# Designing a minibinder against a DUF234 domain

A single arginine supplies the only positive charge in a site otherwise dominated by aromatic and aliphatic side chains. The site belongs to a DUF234 domain-containing protein from Halobacteria, and the sequence here may be just one domain of it.

Target: RYGLNEPLFRFWFRYVYGQENKLAQLGDDAFEELIAPSFSDYMGQMFEIVCQNALPSLIPKTYHGIGYWWYKHHELDVVGLASDGTLVAGECKYTTRKMNEGDLADLERSAAQVDWTPPEGGKPTYHYCCFARSGFSDGLQAVAEERSDVSLFTPNDIVKE

Starting binder, 63 residues: MRRLRARFTEDPDADPDESVRAFLSAVLTSSDDQSKEILRALFDFLVEHRGPGAPFSLVVEFD

Co-folded model of the target and the binder:
């Protein structure tokens, strides 16, 4: 079973599974030698997975699929394809930098590249989600207050039930 | 001033979903140093028990 426990299994596969000789060689130094150098990368991947799993609670809809999407040079950390014809697109940042209006603009451009026809035909309606560890610029907050198609989330929002 | 200590313990009675949720909540809402301590404890636990499938409980304490 994956979903909620996927970060735990990814940690194990990345750092523990099949590493017996290296673990024996490193002993007490194993964490600092194996895990600490890629800590930020693991945390970023974990954050993306957690955001994907939280999407139905954060943006309540019936989703046909939720996951990661890429095509050529465009990526979406979170994409949710809702039965109501909404494409929910999300960007995740687990850094010390606040997300800003430029990040939203990039998210909008990437979402437009998704080749998806809603169940009833036509073009999707879009909803944009920004997931940021360190919050959002004043400008982005103002945009989200004015636009009903933009939602902003921090880790405290995401891990709440 | 406040240091985080984390410990994972095998717990056959633990609810797996609640235990994973507690882990994710703790690590995602902590500083990098605190999250590293939680991951260090997880690493030690997984090495000892040789897998992520063992039921566990997580205890987090601050100095």
């Amino acid at each position: 079973r994956y979903g909620l426990n996927e970060p735990l299994f990814r940690f194990w596969f990345r750092y523990v599974y099949g590493q017996e000789n290296k673990l024996a060689q490193l002993g007490d130094d194993a964490f600092e030698e194996l895990i600490a150098p890629s800590f930020s990368d693991y945390m970023g991947q974990m954050f993306e997975i957690v955001c994907q799993n939280a999407l139905p609670s954060l943006i309540p809809k019936t989703y046909h699929g939720i996951g990661y999407w890429w095509y050529k040079h465009h990526e979406l950390d979170v994409v949710g394809l809702a039965s109501d014809g909404t494409l929910v697109a999300g960007e995740c940042k687990y850094t010390t930098r606040k997300m800003n209006e430029g990040d939203l603009a990039d998210l909008e451009r990437s979402a437009a590249q998704v080749d998806w026809t809603p169940p009833e035909g036509g073009k999707p309606t879009y909803h944009y989600c920004c997931f940021a560890r360190s919050g959002f610029s004043d400008g982005l907050q103002a945009v989200a207050e004015e636009r009903s198609d933009v939602s902003l989330f921090t880790p405290n929002d995401i891990v709440k039930e | 001033m406040r240091r985080l200590r984390a410990r994972f313990t095998e717990d056959p009675d633990a609810d797996p979903d609640e235990s994973v949720r507690a882990f994710l909540s703790a690590v995602l809402t902590s500083s990098d140093d605190q999250s590293k301590e939680i991951l260090r404890a997880l690493f030690d636990f997984l090495v000892e028990h040789r897998g992520p499938g063992a039921p566990f409980s997580l205890v987090v304490e601050f100095d």

Every structure and outcome here is computed, and none is measured. The binder lays two helices across the site, with its Asp32 forming a salt bridge to that arginine, target Arg133. Each round applies swaps to the current lead, initially the starting design. Residues belong to the binder unless marked as the target's.

## Round 1

D32R+G51R+F56M gives a much poorer predicted binder. Arg32, on the second helix, gains a hydrogen bond to target Ser40 but loses the salt bridge to target Arg133. Replacing opposite charges with like ones is a plausible cause, although the swaps arrive together. Met56 still contacts target Leu8.

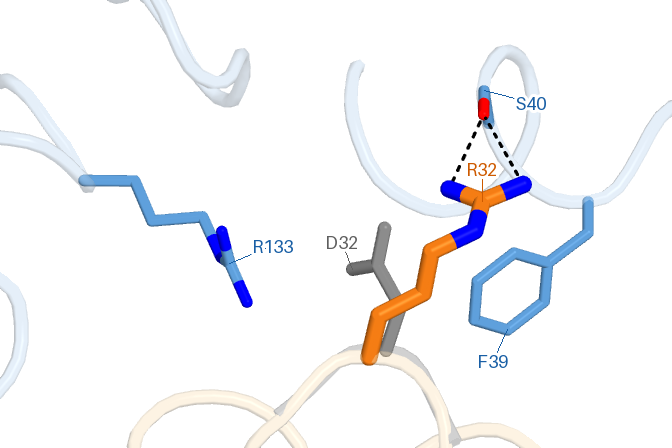
D32R near target Phe39, Ser40 and Arg133, with the old side chain gray, the new one orange and target residues blue. Only one of the repeated predictions is pictured each time, with dashes for its possible hydrogen bonds; a bond that most other predictions lack is treated as absent in the text.

## Round 2

With L39E+R40Y+L42F, the design is a far poorer predicted binder and has no reliable placement. In the current lead, Leu39 sits among target Phe11, Phe31, Phe39 and Tyr42, where burying a carboxylate would probably be costly. Tyrosine also cannot reproduce Arg40's salt bridge to target Glu32.

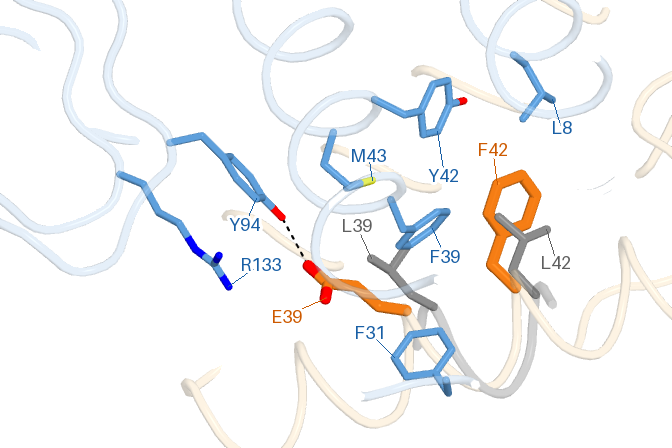
L39E and L42F with target Leu8, Phe31, Phe39 and Tyr42.

## Round 3

S25I+L42I+L46V makes a much poorer predicted binder, whose docking is uncertain. Leu42 and Leu46 normally share target Phe11. All three replacements branch at the beta carbon, which tends to disfavor a helix and may spoil the fit.

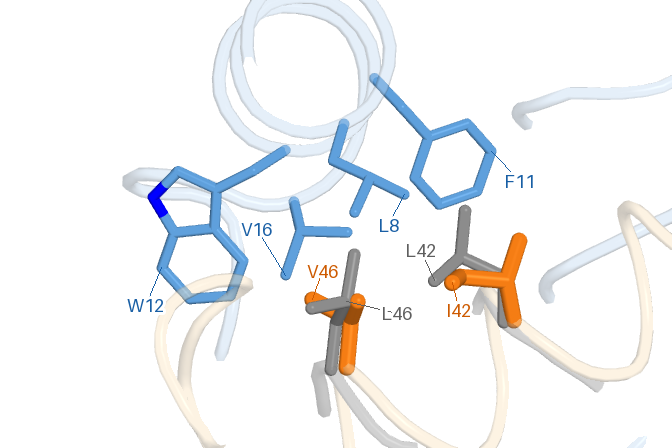
L46V and L42I with target Leu8, Phe11, Trp12 and Val16.

## Round 4

A far poorer predicted binder results from V27F+L28V+L39F, with no dependable complex. Leu28, on the first helix, ordinarily reaches target Met46, Val50, Tyr94 and Val159. Valine may fall short there, while the new rings may crowd their surroundings.

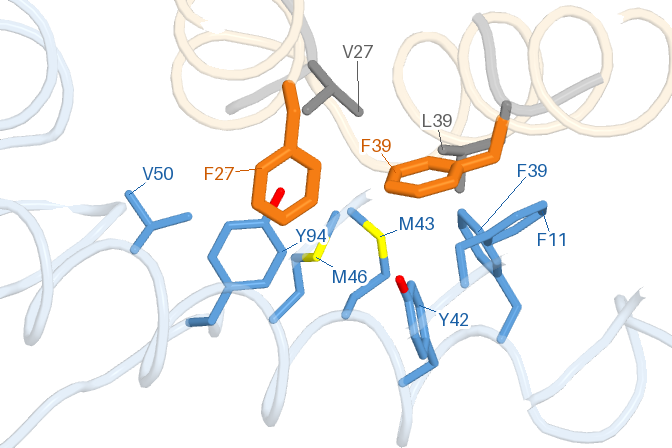
L39F and V27F with target Phe11, Phe39, Tyr42, Met43 and Met46.

## Round 5

L39I+G51V+P52M yields a poorer predicted binder. Ile39 keeps target Phe11 and Phe39 but loses target Phe31 and Tyr42, suggesting that shape matters even between isomers. Met52 retains the proline's partners, though the loop may miss its rigidity.

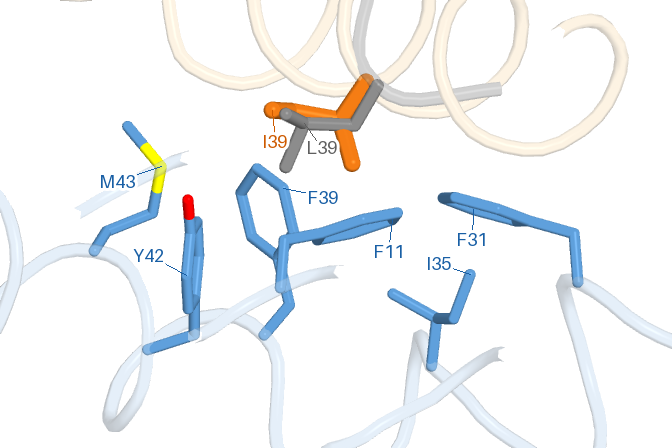
L39I with target Phe11, Phe31, Phe39 and Tyr42.

## Round 6

The S35L+L39Y+R40I variant is a much poorer predicted binder. Tyr39 hydrogen-bonds to target Tyr42, and Leu35 reaches target Met43 and Tyr94. Meanwhile Val27 loses target Met43 and Met46, and Leu28 loses its backbone hydrogen bond to target Tyr94. The added bulk seems to displace the first helix.

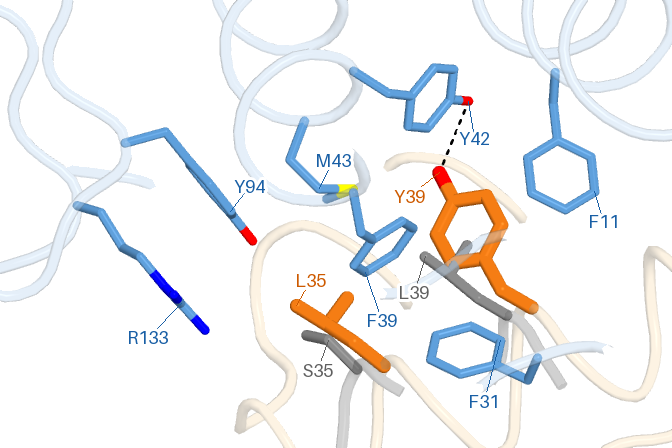
L39Y and S35L with target Phe39, Tyr42, Met43 and Tyr94.

## Round 7

V27F+L28F+V47F produces a far poorer predicted binder that cannot be placed with confidence. The original side chains all meet nonpolar surface, Val47 at target Val16 and Leu23. Phenylalanine preserves that chemistry, so excess size is the likelier problem.

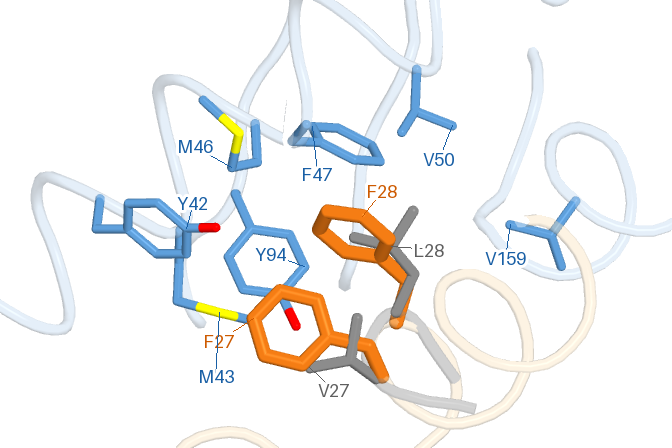
L28F and V27F with target Met43, Met46, Val50 and Tyr94.

## Round 8

After V20A+S31E+R40Y, the design is a poorer predicted binder. Ala20 still meets target Leu4 and Asn5, with less surface to offer, and Glu31 only grazes target Arg133. Tyr40 keeps target Phe31 but gives up the salt bridge to target Glu32. These modest losses may add up.

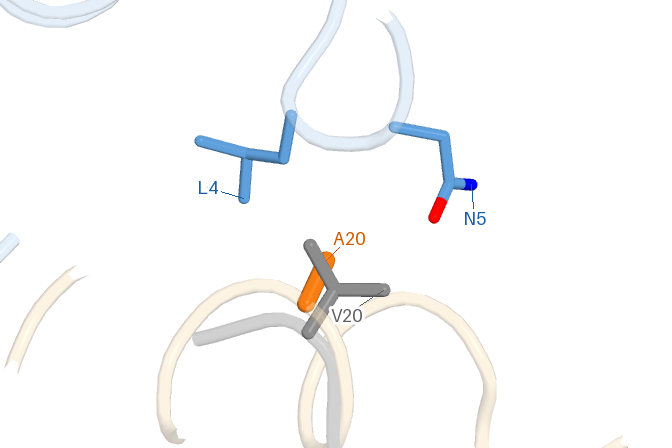
V20A beside target Leu4 and Asn5.

## Round 9

L24H+L42V+L46F is a much poorer predicted binder. His24 keeps target Leu4, Pro7, Met46 and Val50 and adds a hydrogen bond to the backbone of target Leu4, while Phe46 picks up target Leu8. The largely preserved contacts do not explain the drop, though burying a polar histidine could contribute.

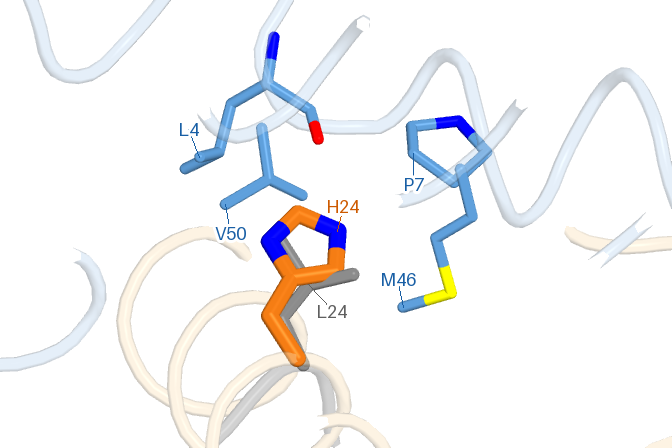
L24H among target Leu4, Pro7, Met46 and Val50.

## Round 10

From L42M+F43A+P52F comes a poorer predicted binder. Ala43, on the second helix, retains target Phe11 and Phe31 but no longer reaches target Val16, Leu23, Ala30 or Ile35. Met42 and Phe52 keep their predecessors' partners, so an underfilled pocket is a reasonable suspect.

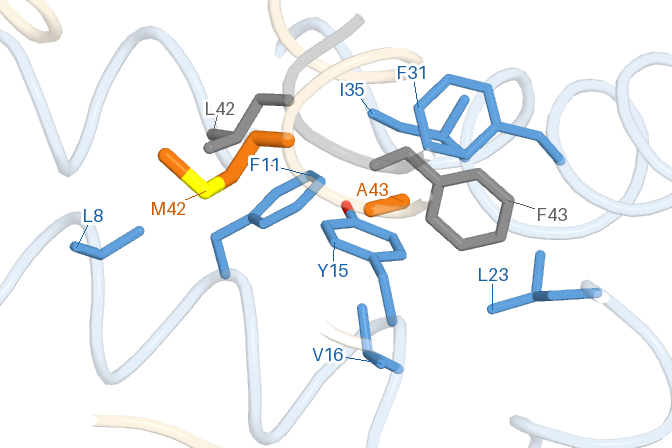
F43A and L42M with target Leu8, Phe11, Val16, Leu23, Phe31 and Ile35.

## Round 11

L28W+T29H+G51Y leaves a far poorer predicted binder, without a trustworthy pose. Thr29 and Gly51 only brush the target in the current lead, whereas Leu28 is closely surrounded. Tryptophan may be too large for that space.

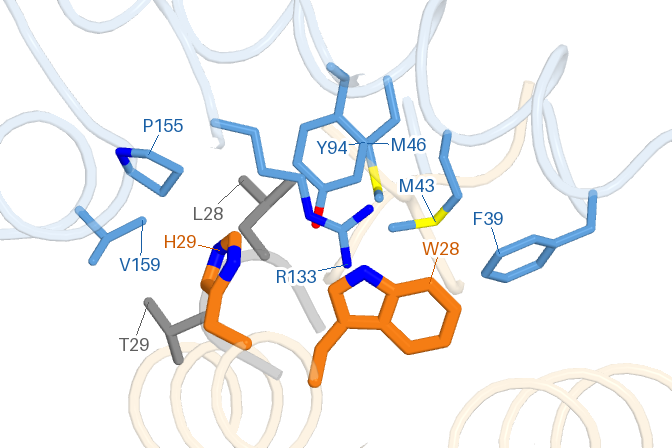
L28W and T29H laid onto the earlier design's pose, near target Met46, Tyr94, Pro155 and Val159.

## Round 12

F8L+F43L+G51S gives a better predicted binder and becomes the current lead. Leu43 releases target Val16 and Leu23 but, unlike alanine, keeps target Ala30 and Ile35. Leu46 now reaches target Val16, and Phe23 meets target Leu8. Leucine may fill the pocket adequately while letting its neighbors settle. Leu8 on the binder's strand has no stable target contact and Ser51 only skims target Trp12, but either could act through the fold.

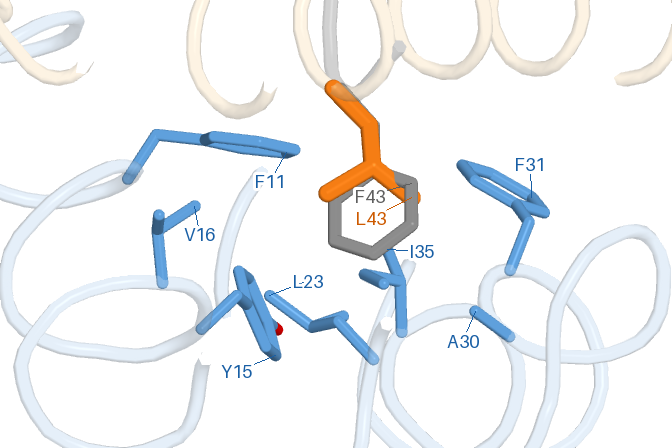
F43L with target Phe11, Val16, Leu23, Ala30, Phe31 and Ile35.

## Round 13

Adding S30A+R50G+A54V makes a better predicted binder, and all three loop swaps carry into the current lead. Ala30 preserves the backbone hydrogen bond to target Arg133, and Val54 makes no lasting contact. Where Arg50 scarcely met target Trp12, Gly50 forms a backbone hydrogen bond to it, and Pro52 regains target Leu8. Glycine's conformational freedom may let the loop sit closer.

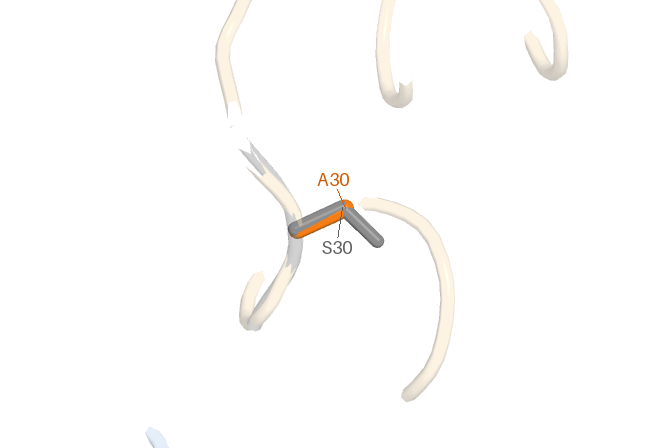
S30A, with no target residue close enough to be drawn.

## Round 14

A30S+D32M+R40K turns the current lead into a much poorer predicted binder. Ser30 keeps the backbone hydrogen bond, and Lys40 still meets target Phe31. Met32 rests against target Phe39 but cannot form the salt bridge to target Arg133. As in round 1, losing that pairing accompanies a large drop, suggesting that the charge matters.

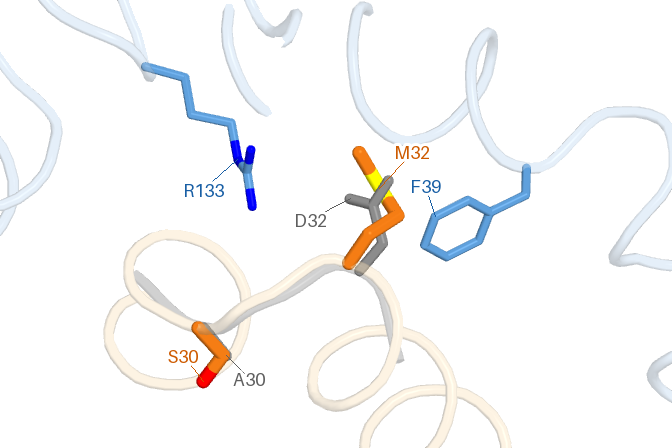
D32M and A30S with target Phe39 and Arg133.

## Round 15

With F23K+V27D+L28K, a far poorer predicted binder emerges, and its position is unresolved. These first-helix residues previously covered nonpolar surface, including target Leu8, Met43, Met46 and Phe47. Charges there would probably shed water with little compensation.

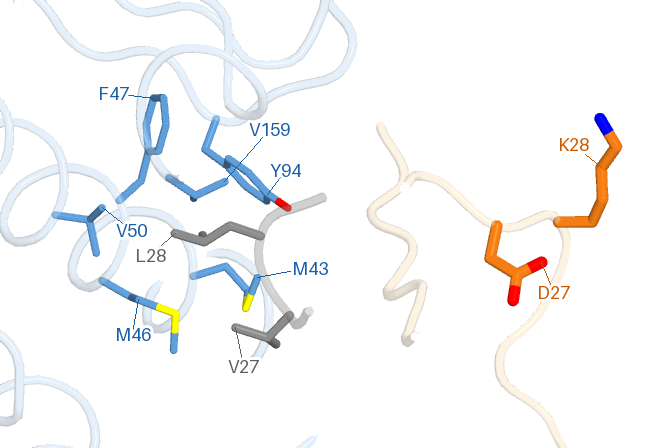
L28K and V27D laid onto the earlier design's pose, near target Met43, Met46, Phe47 and Tyr94.

## Round 16

L28E+L42A+L46I creates a much poorer predicted binder, lacking a credible docked structure. Glutamate brings charge to Leu28's oily pocket, while the other swaps shrink or reshape the side chains covering target Phe11. Both helices may lose their footing.

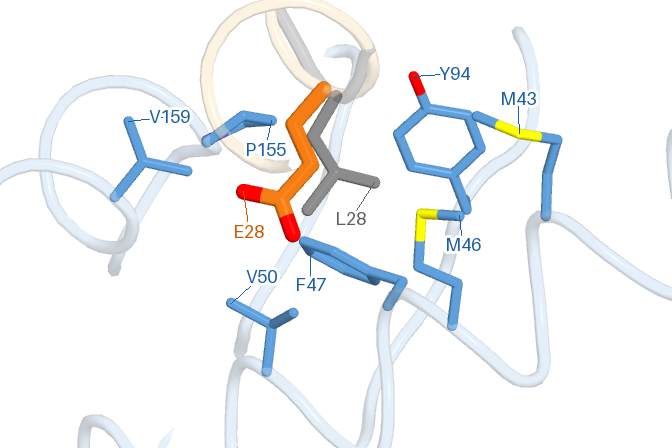
L28E laid onto the earlier design's pose, near target Met46, Phe47, Val50, Tyr94 and Val159.

## Round 17

The L28P+V47I+F56L design is a far poorer predicted binder, with no convincing placement. Proline lacks an amide hydrogen and may distort the first helix where its backbone bonds to target Tyr94. The milder swaps, at positions facing target Leu23 and Leu8, cannot be judged separately.

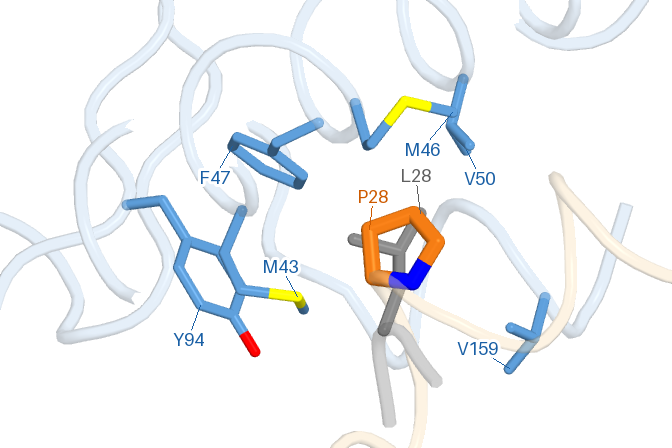
L28P with target Met46, Phe47, Val50 and Tyr94.

## What the target wants

The best design is the round 13 lead, carrying F8L+S30A+F43L+R50G+G51S+A54V. It is a better predicted binder than the start, and its interface is modelled with confidence.

Final binder: MRRLRARLTEDPDADPDESVRAFLSAVLTASDDQSKEILRALLDFLVEHGSPGVPFSLVVEFD

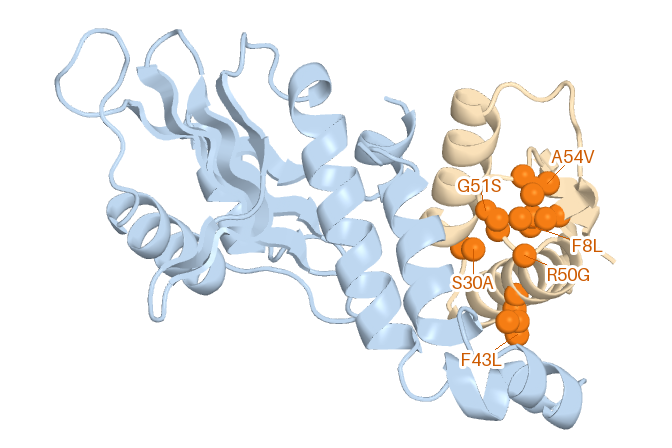
The final complex, with the target pale blue, the binder pale orange and side chains that differ from the start as orange spheres.

Because swaps always come in groups, preferences at single positions remain inferences. The predictions favor medium-sized aliphatic side chains on both helices. On the first, Leu24, Val27 and Leu28 surround target Met46, and every variant replacing Leu28 lacks a reliable pose. On the second, leucines at 39, 42, 43 and 46 gather around target Phe11.

At the edges, the predictions favor Asp32 opposite target Arg133, and a Gly50–Ser51–Pro52 loop beside target Trp12. They disfavor charges in the nonpolar core, large rings or beta-branched residues in place of the core leucines, trimming position 43 to alanine, and proline at 28. An extra hydrogen bond appears worthwhile only when the surrounding nonpolar fit and the salt bridge are preserved.